# Designing a minibinder against an archaeal hydrogenase maturation protease

A phenylalanine stands on a helix in the middle of the site studied here, with an aspartate beside it, an acidic loop to one side and a stretch rich in leucine to the other. The target was a hydrogenase maturation protease from the DPANN group, possibly a single domain of it, and the binder was an 84-residue helical miniprotein.

Target sequence: MRILVFGNPLVPRDSIALQALPFLQERFPDIEFVEFDAVESLEKEGPEPIILDCVQGIPHCEIITDLARLERASRQVSMHDFDLRETLFLLHKMGLIKKTQIIAIPVQYGLEPAVQEVTELIQELLEQEKN

Starting binder sequence: PSPAERRADFIARQKAKVRVLVSFAADLLDAKRAGDARAAAFFRRKLKERIAELYRFLGENQEFRRDTEYAERLLRRWERLLLG

The predicted pose of the binder on its target:
Amino acid sequence: MRILVFGNPLVPRDSIALQALPFLQERFPDIEFVEFDAVESLEKEGPEPIILDCVQGIPHCEIITDLARLERASRQVSMHDFDLRETLFLLHKMGLIKKTQIIAIPVQYGLEPAVQEVTELIQELLEQEKN
Amino acid sequence: PSPAERRADFIARQKAKVRVLVSFAADLLDAKRAGDARAAAFFRRKLKERIAELYRFLGENQEFRRDTEYAERLLRRWERLLLG
């Protein structure tokens, strides 16, 4: 499993996914966590990318698979949040991405609850792969 | 207006322009999928116009160099994917 990690380390409220990364790597040594930016070749990561990112407008960590929810659930706090949603929309429209799973952390969430809840969500994704 | 207010206004204006650009890009892709060459030519022209407008907007707002450089890289990537 390969998870693309988004965030801006210069914006604390947008960097919780990056801050969680060393704890998640310790818990899941067999998962490849890759820091990624929307201007990079996201389409080369395969048709079903798994993304870890901060999202505005949600109360707890959750998996988002519907891009329409991103339009309603997210208020971008930086250019990167806006660019990711639009990039995913266009790549899906082009047929280069068929399914996107976003492990979403609320903006300005606590690091400890983020690590715990994301751990549970990743375990759920791993169980779904076995079935 | 304060520097923070100017930056917020710039970001909001850029996002609005990108949203319009993406709308034309989606229309172009739909026209291509439908085999509608006349519609595809129309939306390709509109997309090129919006790309040029966005480059001009970024050039007029060099006060925010970090943000404009990022947007230009993203825009060049979208040009290659959509028009290339």

Every structure, and every judgment of whether a change helped binding, came from computation rather than measurement.

In the starting model, the binder's first helix ran along the target's Met79, Phe82, Phe89 and Lys93, while its third helix faced the target's Val39, Glu43 and Asp83. Each candidate was made from the best design so far, and all changes were to the binder.

## Candidate 1

The variant with Ala26 to Leu and Leu74 to Glu was predicted to perform far worse than the starting design. Originally, Ala26 in the first helix rested on the target's Phe89, and Leu74 in the third lay against the target's Val39 and Asp83. The variant could not be placed reliably. A glutamate beside an aspartate invites repulsion, and the larger leucine may have crowded the ring, but either change could have been responsible.

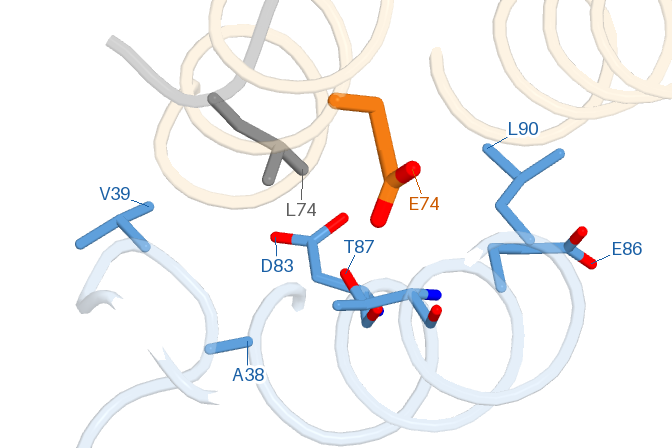
Leu74 to Glu, laid onto the earlier pose near the target's Val39 and Asp83, with the old side chain gray, the new one orange and target residues blue. Here and below, any dashes link polar atoms that lie close in one sampled model; only those that persist from model to model count as bonds in the text.

## Candidate 2

Asp30 to Gln and Arg73 to Met were evaluated together, and the computed call was strongly unfavorable. Asp30 had formed a salt bridge with the target's Lys93, and Arg73 had leaned on the target's Val39 in the acidic loop. No dependable complex emerged. Each change removed a charge that complemented its surroundings, a plausible cause of the loss.

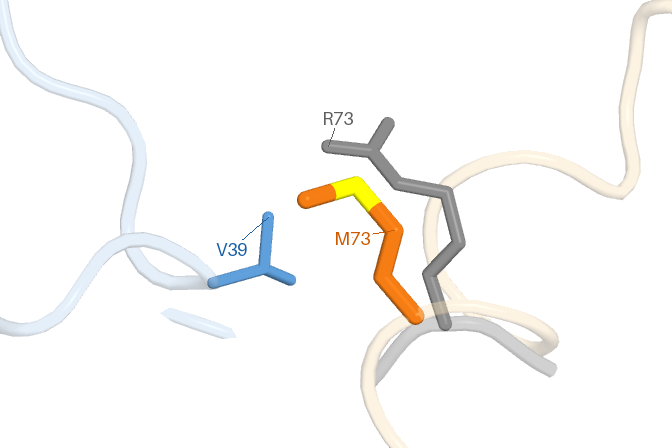
Arg73 to Met beside the target's Val39.

## Candidate 3

Changing Ala25 to Lys seemed to hurt predicted binding badly. This first-helix alanine had only grazed the target's Leu90, and with lysine the binding mode became uncertain. A long, charged side chain probably fitted poorly against so hydrophobic a patch.

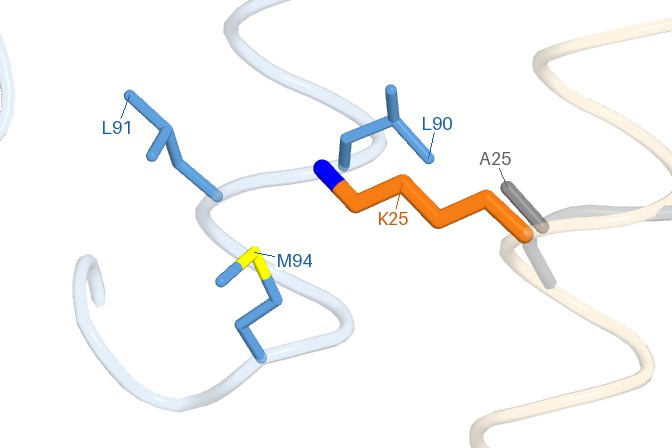
Ala25 to Lys, superimposed on the earlier pose near the target's Leu90, Leu91 and Met94.

## Candidate 4

For Val22 to His with Trp78 to Leu, the prediction was unfavorable. Val22 had nestled among the target's Glu86, Phe89 and Leu90, while Trp78 covered the same glutamate and leucine from the third helix. The variant had no trustworthy placement. A polar ring at one position and a smaller side chain at the other may have spoiled this shared packing.

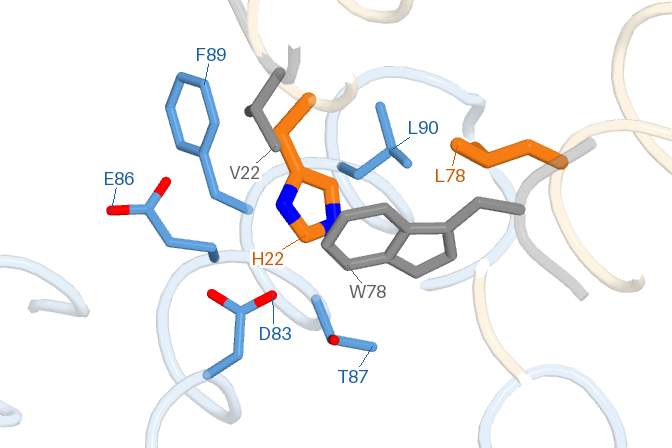
Val22 to His and Trp78 to Leu near the target's Glu86, Phe89 and Leu90.

## Candidate 5

Lys15 to Ser and Arg77 to Lys were together predicted to stabilize binding. In the first helix, Ser15 kept the lysine's contact with the target's Phe82 but gave up its hydrogen bond to the backbone of the target's Gln76. In the third, Lys77 preserved the salt bridge to the target's Glu43 and traded a hydrogen bond with the target's Ser41 for bonds to the loop backbone at Ala38 and Glu40.

Elsewhere, the binder's Arg19 no longer sat near the target's like-charged Arg85, and the binder's Arg7, Val18 and Leu81 gained contacts. The shorter side chains may have let the helices settle more comfortably. Both changes were carried forward.

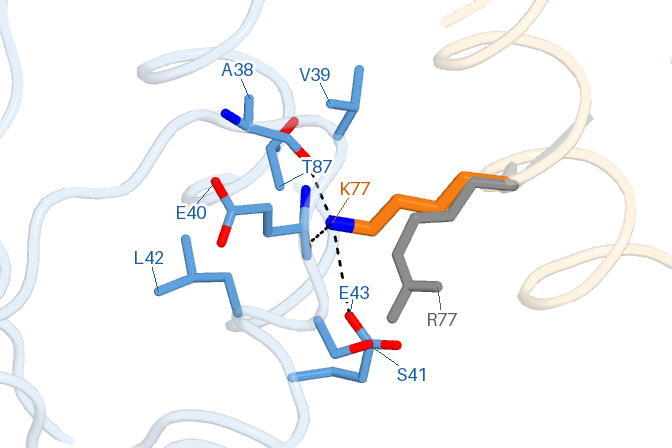
Arg77 to Lys beside the target's Ala38, Glu40, Ser41 and Glu43.

## Candidate 6

With Arg73 to Met and Leu74 to Phe, there was reason to expect much weaker binding. Both original residues had touched the target's Val39, and Leu74 also met the target's Ala38 and Asp83. The variant found no convincing position. The ring may have been too bulky, although the loss of Arg73, shared with candidate 2, could also explain the result.

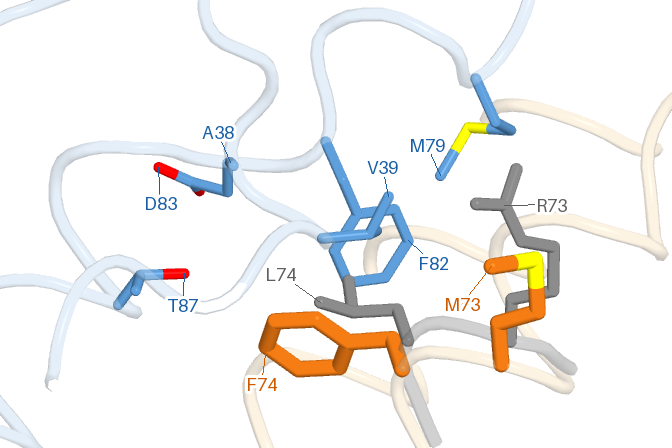
Leu74 to Phe and Arg73 to Met near the target's Ala38, Val39 and Asp83.

## Candidate 7

The Ser15 to Phe variant was predicted to perform far worse than the best design so far. Serine had sat against the target's Phe82, but with a ring in its place the complex could not be modelled reliably. Since the flexible lysine had been accommodated here, rigid bulk was a likelier problem than length.

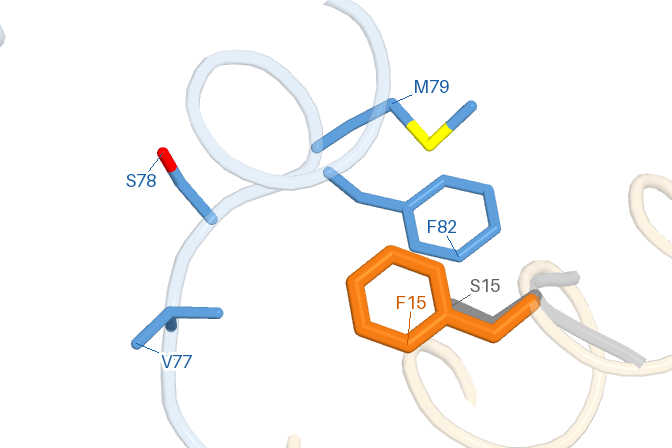
Ser15 to Phe near the target's Val77, Met79 and Phe82.

## Candidate 8

Gln14 to Tyr and Trp78 to Arg were assessed as a pair, and the computed call was favorable. Gln14, in the first helix, had touched only the target's Met79. Tyrosine extended that contact to the target's Phe82 and Asp83 and hydrogen-bonded to the aspartate. Arg78 exchanged tryptophan's packing against the target's Glu86 and Leu90 for hydrogen bonds to the target's Thr87 and Asp83 backbone.

The binder's Phe10 and Asp67 also reached the target's Met79, while its Arg7, Val18 and Val22 each gave up some contact. Both new side chains offered hydrogen-bond donors to an acidic surface, which may explain their joint benefit. Both were kept.

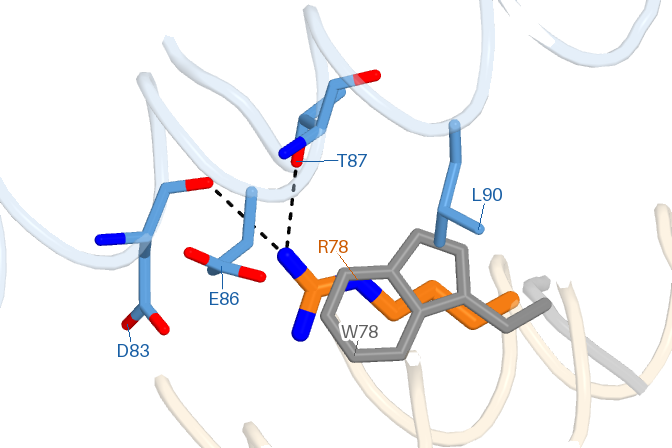
Trp78 to Arg among the target's Asp83, Glu86, Thr87 and Leu90.

## Candidate 9

Changing Ile11 to Glu and Ala26 to Gly seemed to do little to predicted binding. Ile11 had rested against the target's Gln76 and Met79, whereas glutamate found no lasting partner. Gly26 lost alanine's contact with the target's Phe89 and merely brushed the target's Lys93. These first-helix contacts appeared dispensable, but the changes were not adopted.

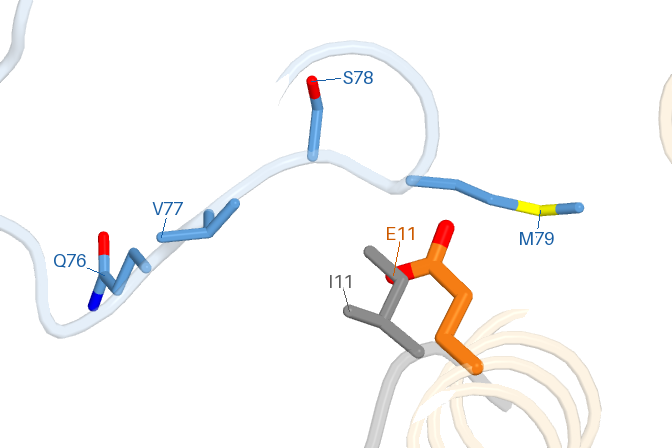
Ile11 to Glu near the target's Gln76 and Met79.

## Candidate 10

For Ala25 to Pro with Leu74 to Phe, the prediction was strongly unfavorable. Ala25 had lain just within reach of the target's Leu90, and Leu74 against the target's Ala38, Val39 and Asp83. The variant's placement was unresolved. Proline interrupts a helix's backbone hydrogen bonds, so a distorted first helix was as plausible a cause as crowding by phenylalanine.

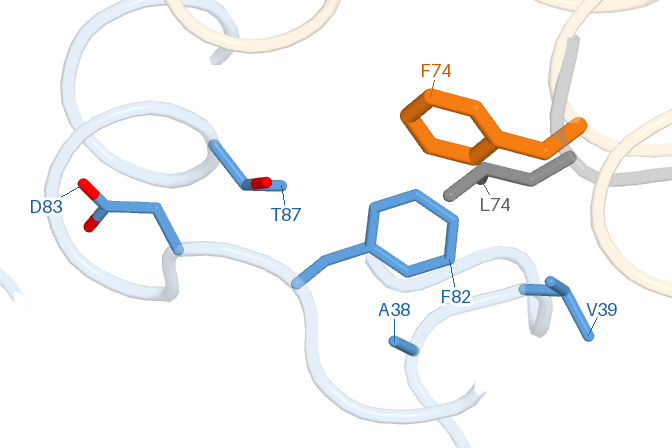
Leu74 to Phe near the target's Ala38, Val39 and Asp83.

## Candidate 11

Lys77 to Asn was predicted to be about neutral for binding. Asparagine lost the salt bridge to the target's Glu43 and replaced lysine's backbone hydrogen bonds with a bond to the backbone of the target's Val39. A neutral polar group apparently served this loop about as well as a charge. Lysine stayed in the design.

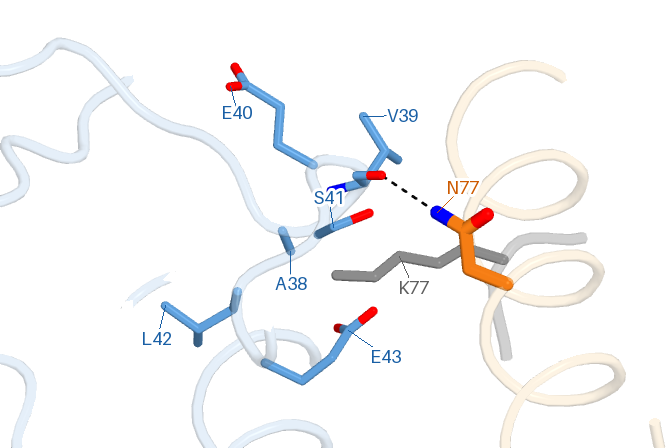
Lys77 to Asn beside the target's Val39, Glu40 and Glu43.

## Candidate 12

Ala71 to Leu and Arg78 to Pro, both in the third helix, were expected to make binding much weaker. Ala71 had made only glancing contact with the target's Met79, while Arg78 had bonded to the target's Asp83 backbone and Thr87. No reliable arrangement was found. Proline could not supply those bonds and may have bent the helix, leaving the leucine's effect unknown.

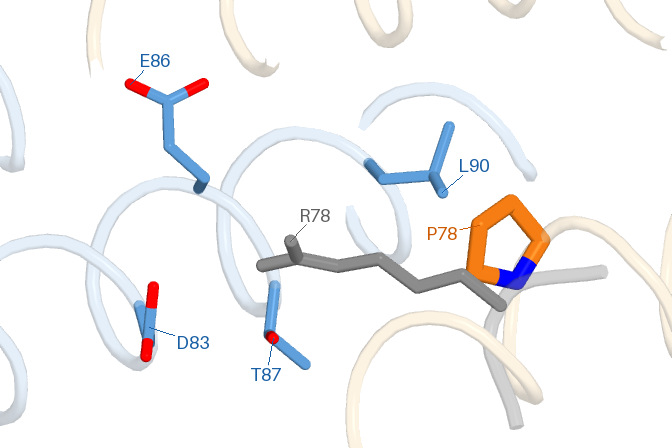
Arg78 to Pro near the target's Asp83 and Thr87.

## Candidate 13

The Arg7 to Phe variant was predicted to perform on par with the best design so far. Neither side chain, near the start of the first helix, held a persistent contact with the target, which probably explains the indifference. Arginine was retained.

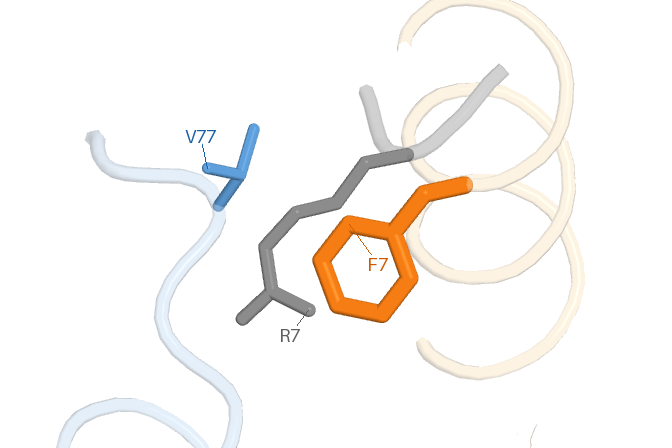
Arg7 to Phe with the target's Val77.

## Candidate 14

Arg78 to Met was evaluated alone, and the computed call was strongly unfavorable. Methionine is long and flexible like arginine, but lacks the charged group that had bonded to the target's Asp83 backbone and Thr87. The complex became uncertain, suggesting that this design depended on arginine's polar end as well as its reach.

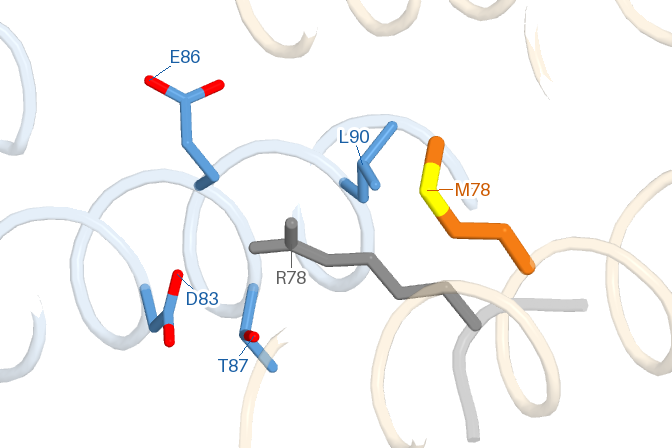
Arg78 to Met near the target's Asp83, Glu86 and Thr87.

## Candidate 15

Changing Leu74 to Val and Arg78 to Tyr seemed to hurt predicted binding. Valine still touched the target's Asp83 but fell short of the target's Ala38 and Val39. Tyrosine kept a hydrogen bond to the target's Thr87 and lay against the target's Leu90, but lost the backbone bond. The binder's Tyr14 also slipped off the target's Phe82. The added ring apparently could not repay these losses.

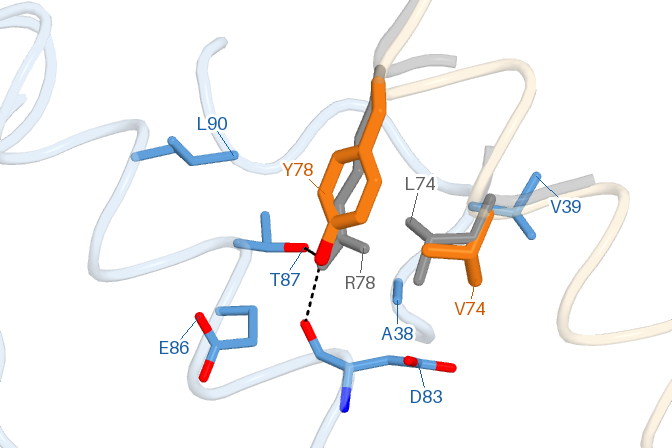
Arg78 to Tyr and Leu74 to Val near the target's Val39, Asp83, Thr87 and Leu90.

## Candidate 16

For Leu74 to Ala with Leu81 to Phe, the prediction was strongly unfavorable. Alanine scarcely reached the target's Val39 and Asp83, which leucine had covered. Near the end of the third helix, Phe81 kept leucine's contact with the target's Glu43 and added the target's Leu91, Met94 and Leu96. The binder's Tyr14 again left the target's Phe82, and its Lys77 lost a backbone bond. Extra packing at the edge seemingly could not offset a hollow near the center, though the changes were not tested separately.

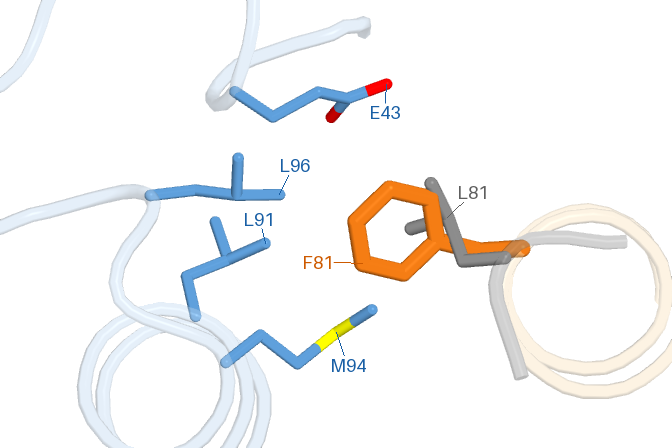
Leu81 to Phe among the target's Glu43, Leu91, Met94 and Leu96.

## Candidate 17

Tyr70 to Arg was predicted to stabilize binding. In the best design so far, this third-helix tyrosine had simply rested on the target's Asp37 and Val39. Arginine kept the valine contact, formed salt bridges with the target's Asp37 and Asp83, and hydrogen-bonded to the target's His80. The binder's Arg19 also gained a salt bridge to the target's Glu86, while its Leu74 and Lys77 lost a little packing against the loop. A positive charge between aspartates offered a natural explanation for the gain, and the change was carried forward.

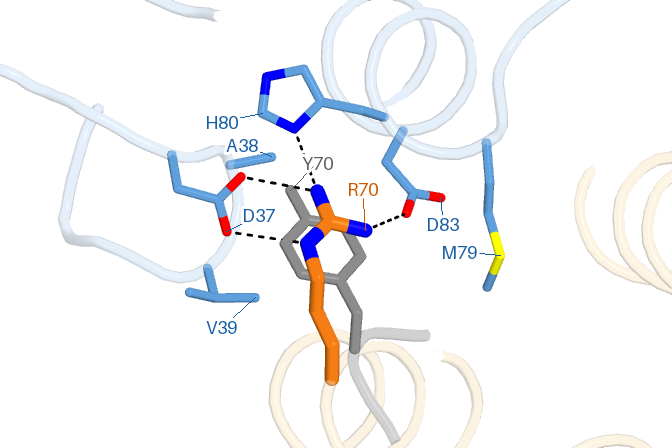
Tyr70 to Arg among the target's Asp37, Val39, His80 and Asp83.

## Candidate 18

There was reason to expect that Val18 to Asn made binding weaker. This first-helix valine had pressed against the target's Phe82, whereas asparagine only skimmed the target's Asp83 and Glu86. Despite some new packing elsewhere, the binder's Tyr14 lost the same phenylalanine and its Arg19 lost the salt bridge. A polar amide was probably a poor cover for the aromatic ring.

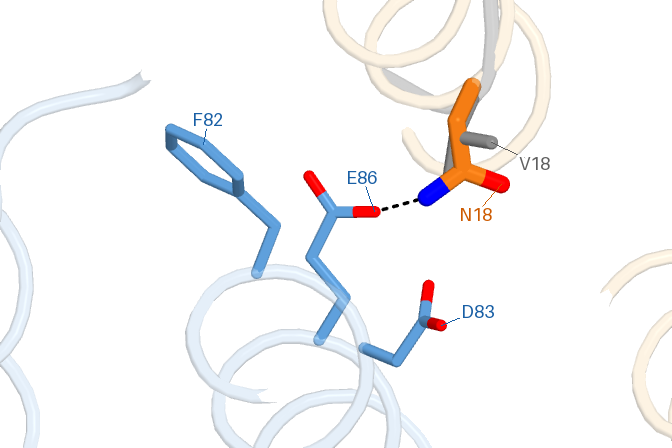
Val18 to Asn near the target's Phe82, Asp83 and Glu86.

## Candidate 19

The variant with Ser15 to Ile and Ala71 to Gly was predicted to perform far worse than the best design so far. Ser15 had adjoined the target's Phe82, and Ala71 had lightly touched the target's Met79. The variant could not be positioned with confidence. Branched isoleucine may have crowded the site, much as phenylalanine seemed to, and glycine may have loosened the third helix.

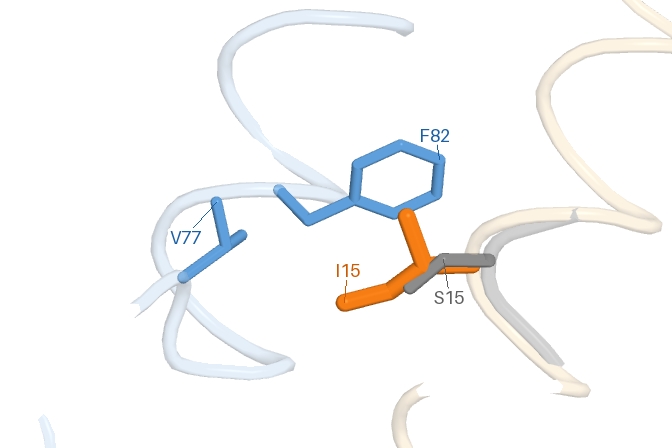
Ser15 to Ile, laid onto the earlier pose near the target's Val77 and Phe82.

## The final design and the target's preferences

Candidate 17 was the best overall, combining Gln14 to Tyr, Lys15 to Ser, Tyr70 to Arg, Arg77 to Lys and Trp78 to Arg. It was predicted to bind far better than the starting design, with a confidently modelled interface.

Final binder sequence: PSPAERRADFIARYSAKVRVLVSFAADLLDAKRAGDARAAAFFRRKLKERIAELYRFLGENQEFRRDTERAERLLRKRERLLLG

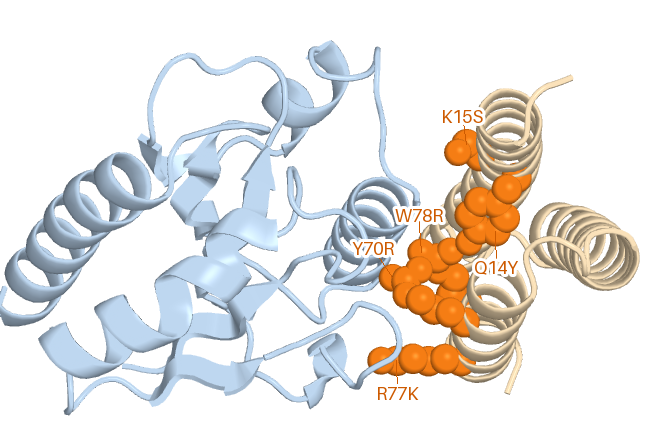
The final complex, with the target pale blue, the binder pale orange and the side chains that differ from the start as orange spheres.

The predictions favored positive, hydrogen-bonding side chains on the third helix, facing the target's acidic center. The clearest evidence was for the binder's Arg70, between the target's Asp37 and Asp83, and its Arg78, at the target's Asp83 backbone and Thr87. Binder position 77 accepted either lysine or asparagine. Leucine appeared to suit binder position 74, over the target's Val39, although every replacement there came with a second change.

On the first helix, the predictions favored close nonpolar cover of the target's Phe82 by the binder's Val18 and Tyr14, with a small serine alongside at position 15. Farther along, the binder's Val22 and Leu29 covered the target's hydrophobic stretch, and its Asp30 paired with the target's Lys93, though none was tested alone. Binder positions 7 and 11 appeared tolerant.

The predictions argued against rigid bulk at binder position 15, a polar amide at 18, lysine at 25 and a purely nonpolar replacement for Arg78. More tentatively, they also disfavored replacing the binder's Arg73 or Leu74, or putting proline within either contacting helix.